The starting design is a 72-residue helical minibinder set against a Peptidase M10 metallopeptidase domain-containing protein from Paenibacillus.

Target sequence: MAQKEALKLHLKILEQPRIPINEMVEAMKKVYATADIQVDVVLTEPLLMDLDVGRCVKGETTQEQDKLFSNRNNVKDNELAIYFVRSTIPPYNGCAAHPSGRPGAVVTRVASVWTLGHEIGHVLGLSHVNDLDRLMTGGGTHNITNPPPDLVWPEIETIRQSPYTLPTNP

Starting binder: MSEEEELEKKYEEFFKKYKKELEELVKKYPHPEELFKEFIKLFLKFFPNPSYADKAENALAYFFFYYDRENK

The predicted pose of the binder on its target:
Amino acid sequence: MAQKEALKLHLKILEQPRIPINEMVEAMKKVYATADIQVDVVLTEPLLMDLDVGRCVKGETTQEQDKLFSNRNNVKDNELAIYFVRSTIPPYNGCAAHPSGRPGAVVTRVASVWTLGHEIGHVLGLSHVNDLDRLMTGGGTHNITNPPPDLVWPEIETIRQSPYTLPTNP
Amino acid sequence: MSEEEELEKKYEEFFKKYKKELEELVKKYPHPEELFKEFIKLFLKFFPNPSYADKAENALAYFFFYYDRENK
Repeated sequence: MAQKEALKLHLKILEQPRIPINEMVEAMKKVYATADIQVDVVLTEPLLMDLDVGRCVKGETTQEQDKLFSNRNNVKDNELAIYFVRSTIPPYNGCAAHPSGRPGAVVTRVASVWTLGHEIGHVLGLSHVNDLDRLMTGGGTHNITNPPPDLVWPEIETIRQSPYTLPTNP
Repeated sequence: MSEEEELEKKYEEFFKKYKKELEELVKKYPHPEELFKEFIKLFLKFFPNPSYADKAENALAYFFFYYDRENK
């Protein structure tokens, strides 16, 4: 097993999701611990904006997303900003599309307990898989079977090569 | 009409037919994990093709999108 690494998250709350955020964080910690990846919440803060995020398209961002993701005060370049919002239009559980140089994701009010970890998986370079036992299932994270869902070795290798998984101790 | 718009219209038919049942589920199951277990049963009763199971999460997101706006 390689050196333990960490993800540094800043949580910015426009709307509280129906599932408490601490449950989503603990669920993510459980999954990512199987890859020897520590999840550190650096800061949680309100963000007073009234917007719904536009269409979630890989490789593109809307004006709403560009405005949202400009809110990176005190977020280092190698840290992630996660925005908890009311909705996307059309509505999804989350969206990992983000402007270049502003890594992060959106999690909506309807998110499952696994959505946070799932969207961050996309930010770290993972793609959907056809398996409901896995975090990156394309079949909907509410449908996940045998929780906690799995990360497998090729996914773990991809995650550890990400610039956002940081060494914990030299 | 895009596939997404066609799918949304099908979800709206489901929401209209089962409006009372869905409202009761939201009240009975405040935690979305518990709610989803019951939601998908009702959803697949309306959409009996098993391929619709992958769409159930999306349908729940649309349901709450409308529900939250109607009840503010």

All structures here are predicted, and every verdict on binding is computed from them rather than measured.

The binder sits mainly on target loops. Along its third helix, E57 hydrogen-bonds to target N93, T141 and H142, while A61, Y62 and F65 gather around target P91 and F64 lies against target R18 and V110. Binder D68 and R69 form salt bridges with target R109 and D52, respectively. The second helix and the loop before it add contacts around target I19 and H142.

What happens with P32I, in the binder's second helix?

Result: Predicted affinity increases, and this design becomes the incumbent. Isoleucine keeps proline's contacts with target R18 and I19 and also reaches V110 and H142. The wider nonpolar contact probably outweighs the loss of a hydrogen bond between binder R69 and target S87.

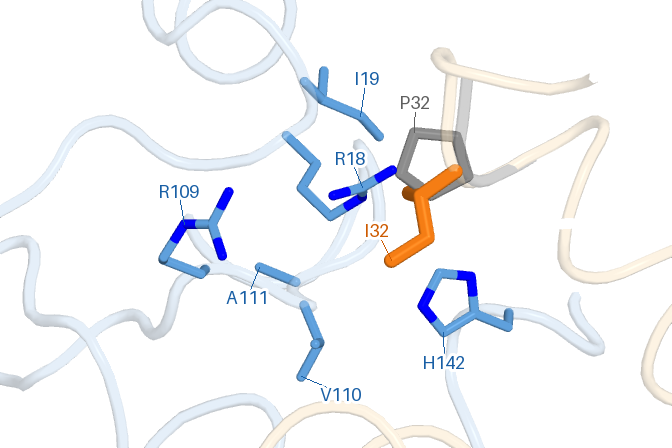
P32I, with the old side chain gray, the new one orange, and target residues including R18, I19, V110 and H142 blue. Each close-up shows one of several predicted models, with close polar atoms joined by dashes; the description keeps to bonds found in a majority of the models.

How does the binder fare with H31N in the loop and E57S in the third helix?

Result: It scores about level with the incumbent, which stays. Position 31 loses its contact with target I19 and its hydrogen bond to E23. Serine at 57 still bonds to target N93 and touches H142, but gives up G140 and the backbone bonds to T141 and H142. The contacts do not explain why these losses cost so little.

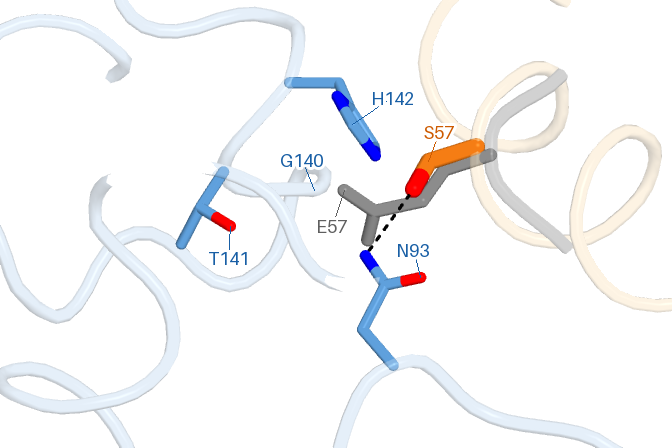
E57S beside target N93, G140, T141 and H142.

What does I40K do in the second helix?

Result: The calculation favors it, and it is carried forward. Isoleucine only grazes target N143, whereas lysine hydrogen-bonds to it, suggesting that a long side chain with a polar tip better suits this amide. Elsewhere, binder A53 loses its backbone bond to target N143, and binder D54 leaves target G139.

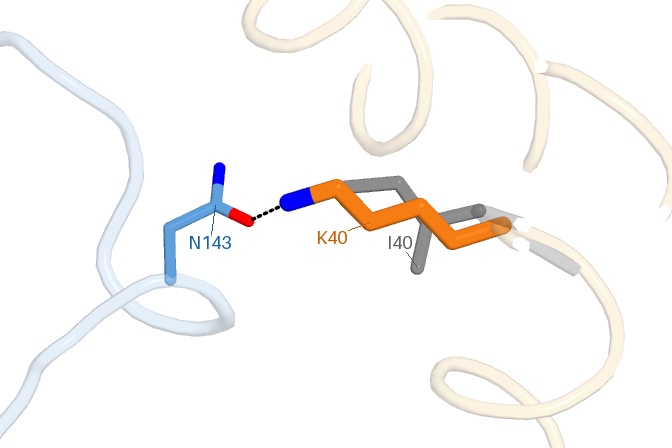
I40K beside target N143.

What about V26L in the first helix together with I32F?

Result: This is expected to be a much weaker binder and is set aside. Position 26 loses a faint contact with target R18. Phenylalanine at 32 meets the same residues as isoleucine, but neighboring binder H31 loses target I19 and E23. The bulkier ring may displace that loop, though neither replacement is tested alone.

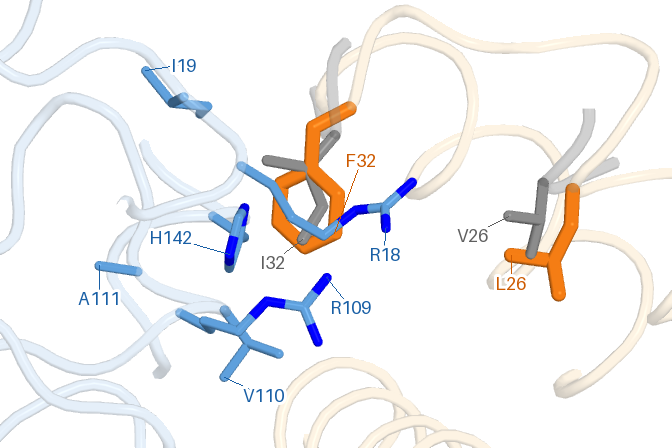
I32F and V26L, with target residues including R18, I19, V110 and H142.

How does E57Q compare with the incumbent?

Result: It scores far below and is dropped. Glutamate bonds to target N93 and the backbone of T141 and H142; with glutamine, the binder cannot be placed reliably. A neutral amide at this length may fit the site poorly, but no dependable contacts confirm that.

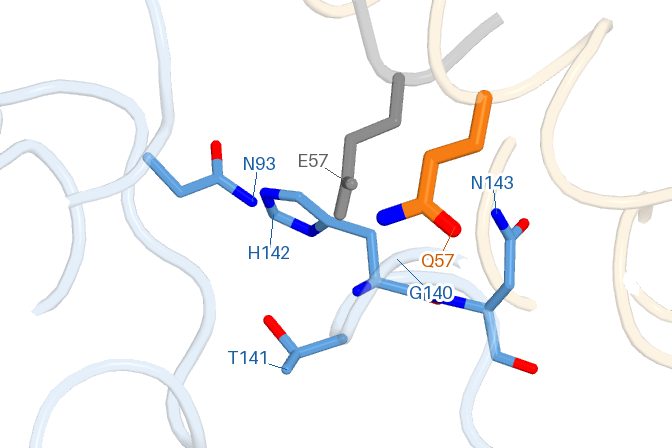
E57Q laid onto the earlier design's pose, near target N93, T141 and H142.

What follows from pairing E57N with L60V in the third helix?

Result: The design is superior by the score, and both replacements stay. The shorter asparagine preserves the hydrogen bonds to target N93, T141 and H142, and valine brushes H142 where leucine had no lasting contact. Binder D54 regains target G139 and adds a backbone bond to N143, while binder D68 gains a salt bridge to target R18. Smaller side chains may let the helix settle closer, though the credit cannot be divided.

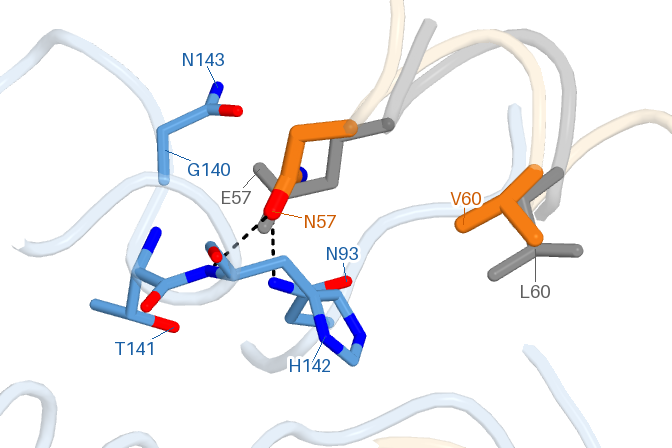
E57N and L60V near target N93, G140, T141 and H142.

What is the effect of E34Y in the second helix?

Result: Predicted affinity decreases sharply, so the incumbent stands. Glutamate here has no persistent target contact, and the tyrosine design yields no trustworthy placement, leaving the drop unexplained.

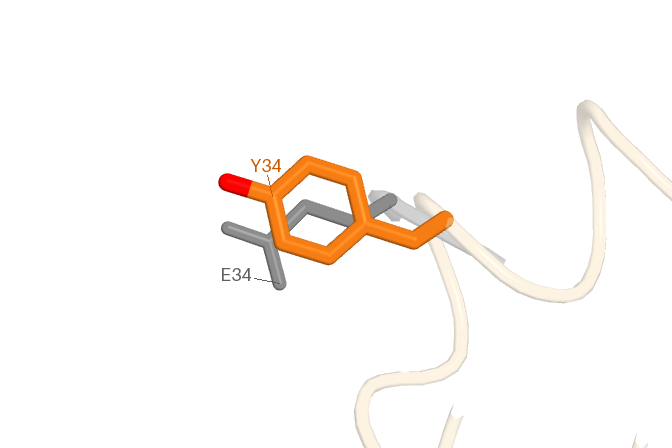
E34Y, with no target residue close enough to draw.

And Y62R, in the third helix?

Result: The calculation strongly disfavors it, and tyrosine stays. The ring rests against target P91, while the arginine design has no reliable bound arrangement. Aromatic faces pair well with proline, which a flexible, charged side chain probably cannot match here.

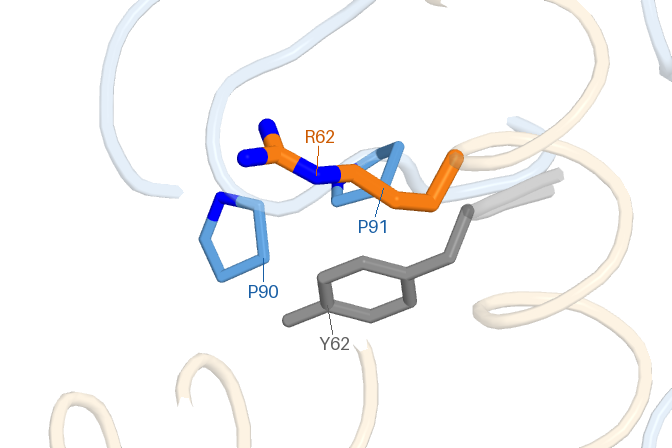
Y62R beside target P90 and P91.

What if N57G, F64L and F65K are made together?

Result: The design is far inferior by the score and is discarded. It removes the side chain that bonds to target N93, T141 and H142, the ring against R18 and V110, and the ring against S87, I89 and P91. Its position on the target is uncertain, and any of these losses could be responsible.

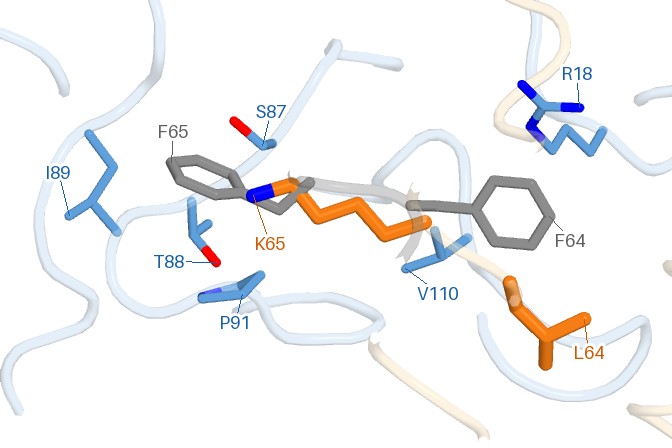
F65K and F64L laid onto the earlier design's pose, near target R18, I89, P91 and V110.

How does N57G fare alongside F43L in the second helix?

Result: A much weaker binder is expected, and neither replacement is kept. The complex cannot be modelled with confidence. Glycine cannot supply asparagine's side-chain hydrogen bonds and may loosen the helix. Binder F43 has no regular target contact, but could matter to the fold.

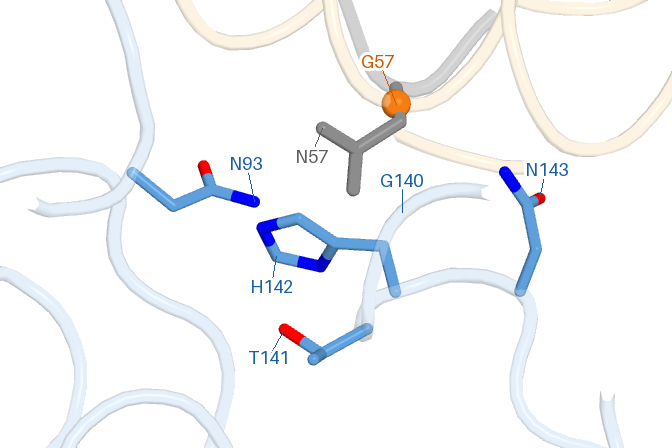
N57G near target N93, T141 and H142.

What comes of N57T with D68E?

Result: The pair scores far below the incumbent and is left behind. No dependable placement emerges. Branched threonine may miss asparagine's bonds to target N93, T141 and H142, or the longer glutamate may misalign the salt bridges to target R18 and R109.

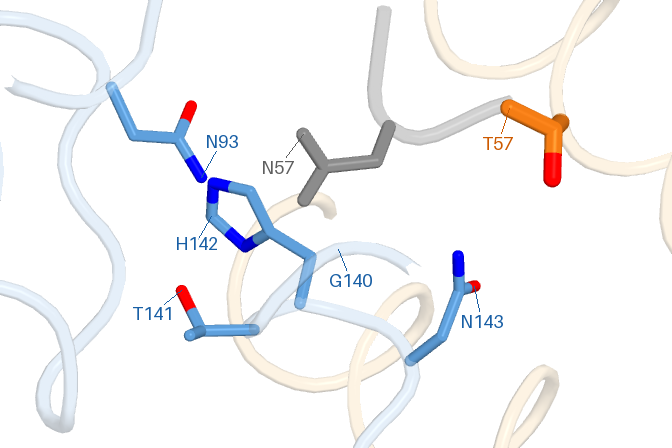
N57T laid onto the earlier design's pose, beside target N93, T141 and H142.

What about E6K in the first helix, with D54I and N57D in the third?

Result: Predicted affinity increases, and all three enter the incumbent. Position 6 has no settled target contact either way, and isoleucine at 54 retains the contact with target G139 and the backbone bond to N143. Aspartate at 57 keeps asparagine's partners. Its charge may better suit the backbone NH groups of target T141 and H142, but the unchanged contacts single out no replacement.

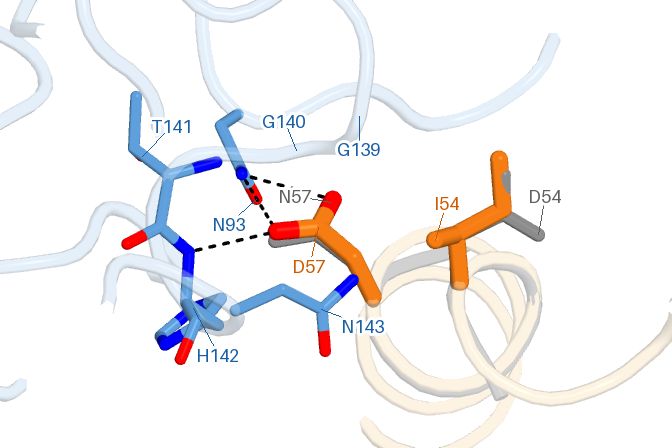
N57D and D54I with target N93 and G139 through N143.

How do D57N and F64V perform together?

Result: They are heavily disfavored by the calculation and are not adopted. The new contacts cannot be read reliably. Since asparagine at 57 serves in an earlier incumbent, suspicion falls on valine, which may be too small to cover target R18 and V110 as phenylalanine does. Losing the charge at 57 could also contribute.

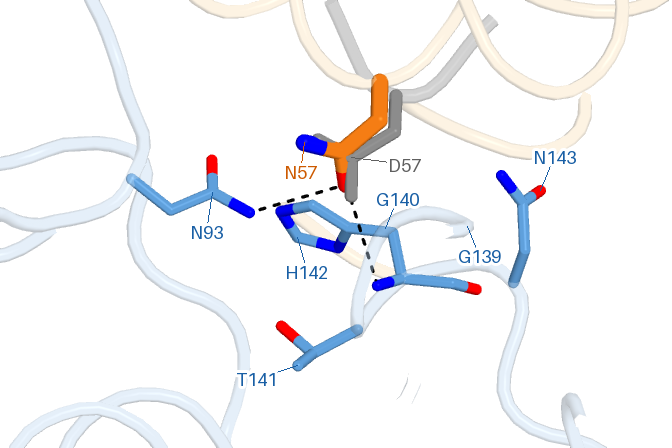
D57N near target N93, T141 and H142.

What happens when E34Y is combined with neighboring L35F?

Result: This is expected to be a stronger binder and becomes the incumbent. Neither position consistently touches the target before or after, and binder F36 loses contact with target N143, so the interface offers no explanation. E34Y alone fares poorly in an earlier design, suggesting that its effect depends on the surrounding sequence.

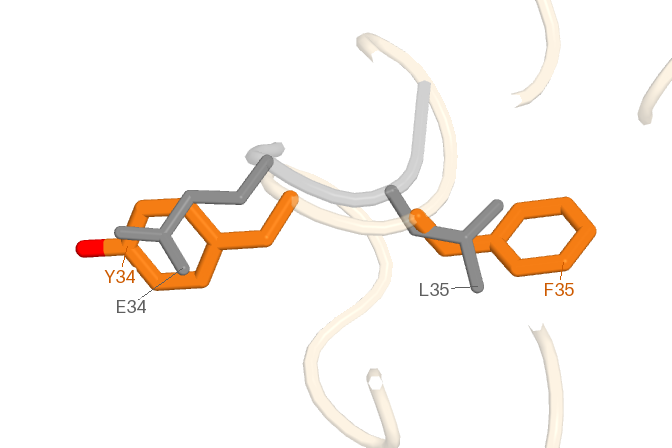
E34Y and L35F, with no target residue near enough to show.

What do E33R and F36Y do in the second helix?

Result: Predicted affinity decreases steeply, and the incumbent is retained. Arginine at 33 skims target I19 and V113, where glutamate skims only I19. Tyrosine at 36 keeps target H142 and adds a hydrogen bond to N143, and binder R69 no longer sits near the like charge of target R86. These seemingly helpful changes do not account for the decline.

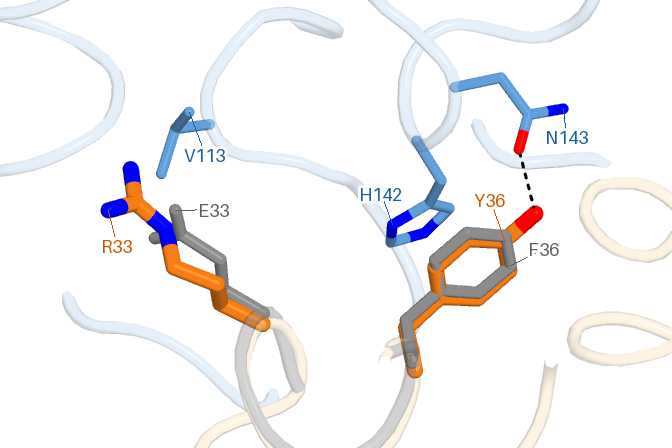
F36Y and E33R with target V113, H142 and N143.

The best design overall carries E6K, P32I, E34Y, L35F, I40K, D54I, E57D and L60V. It scores far above the start, and its interface is predicted with confidence.

Final binder: MSEEEKLEKKYEEFFKKYKKELEELVKKYPHIEYFFKEFKKLFLKFFPNPSYAIKADNAVAYFFFYYDRENK

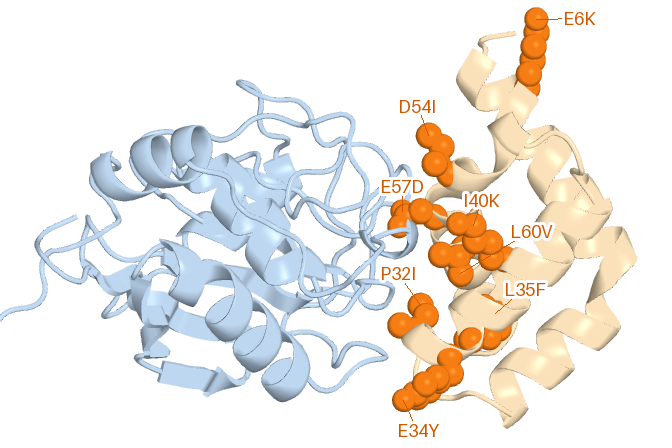
The final complex, with the target pale blue, the binder pale orange, and side chains that differ from the start as orange spheres.

What, then, does this target want from a binder? The predictions favor a third helix with a short hydrogen-bond acceptor at 57, aspartate or asparagine, facing target N93 and the backbone of T141 and H142. They favor keeping aromatic rings at 62 and 65 against target P91 and at 64 against target R18 and V110, along with the salt bridges of binder D68 and R69. In the second helix, the clearest preferences are nonpolar isoleucine at 32 and lysine at 40, which bonds to target N143.

The predictions argue against glutamine at 57, arginine at 62, and tyrosine at 34 outside the context of the final design. Glycine or threonine at 57, smaller side chains at 64, lysine at 65, phenylalanine at 32 and the E33R and F36Y pair also look unfavorable, although that evidence comes only from combined replacements.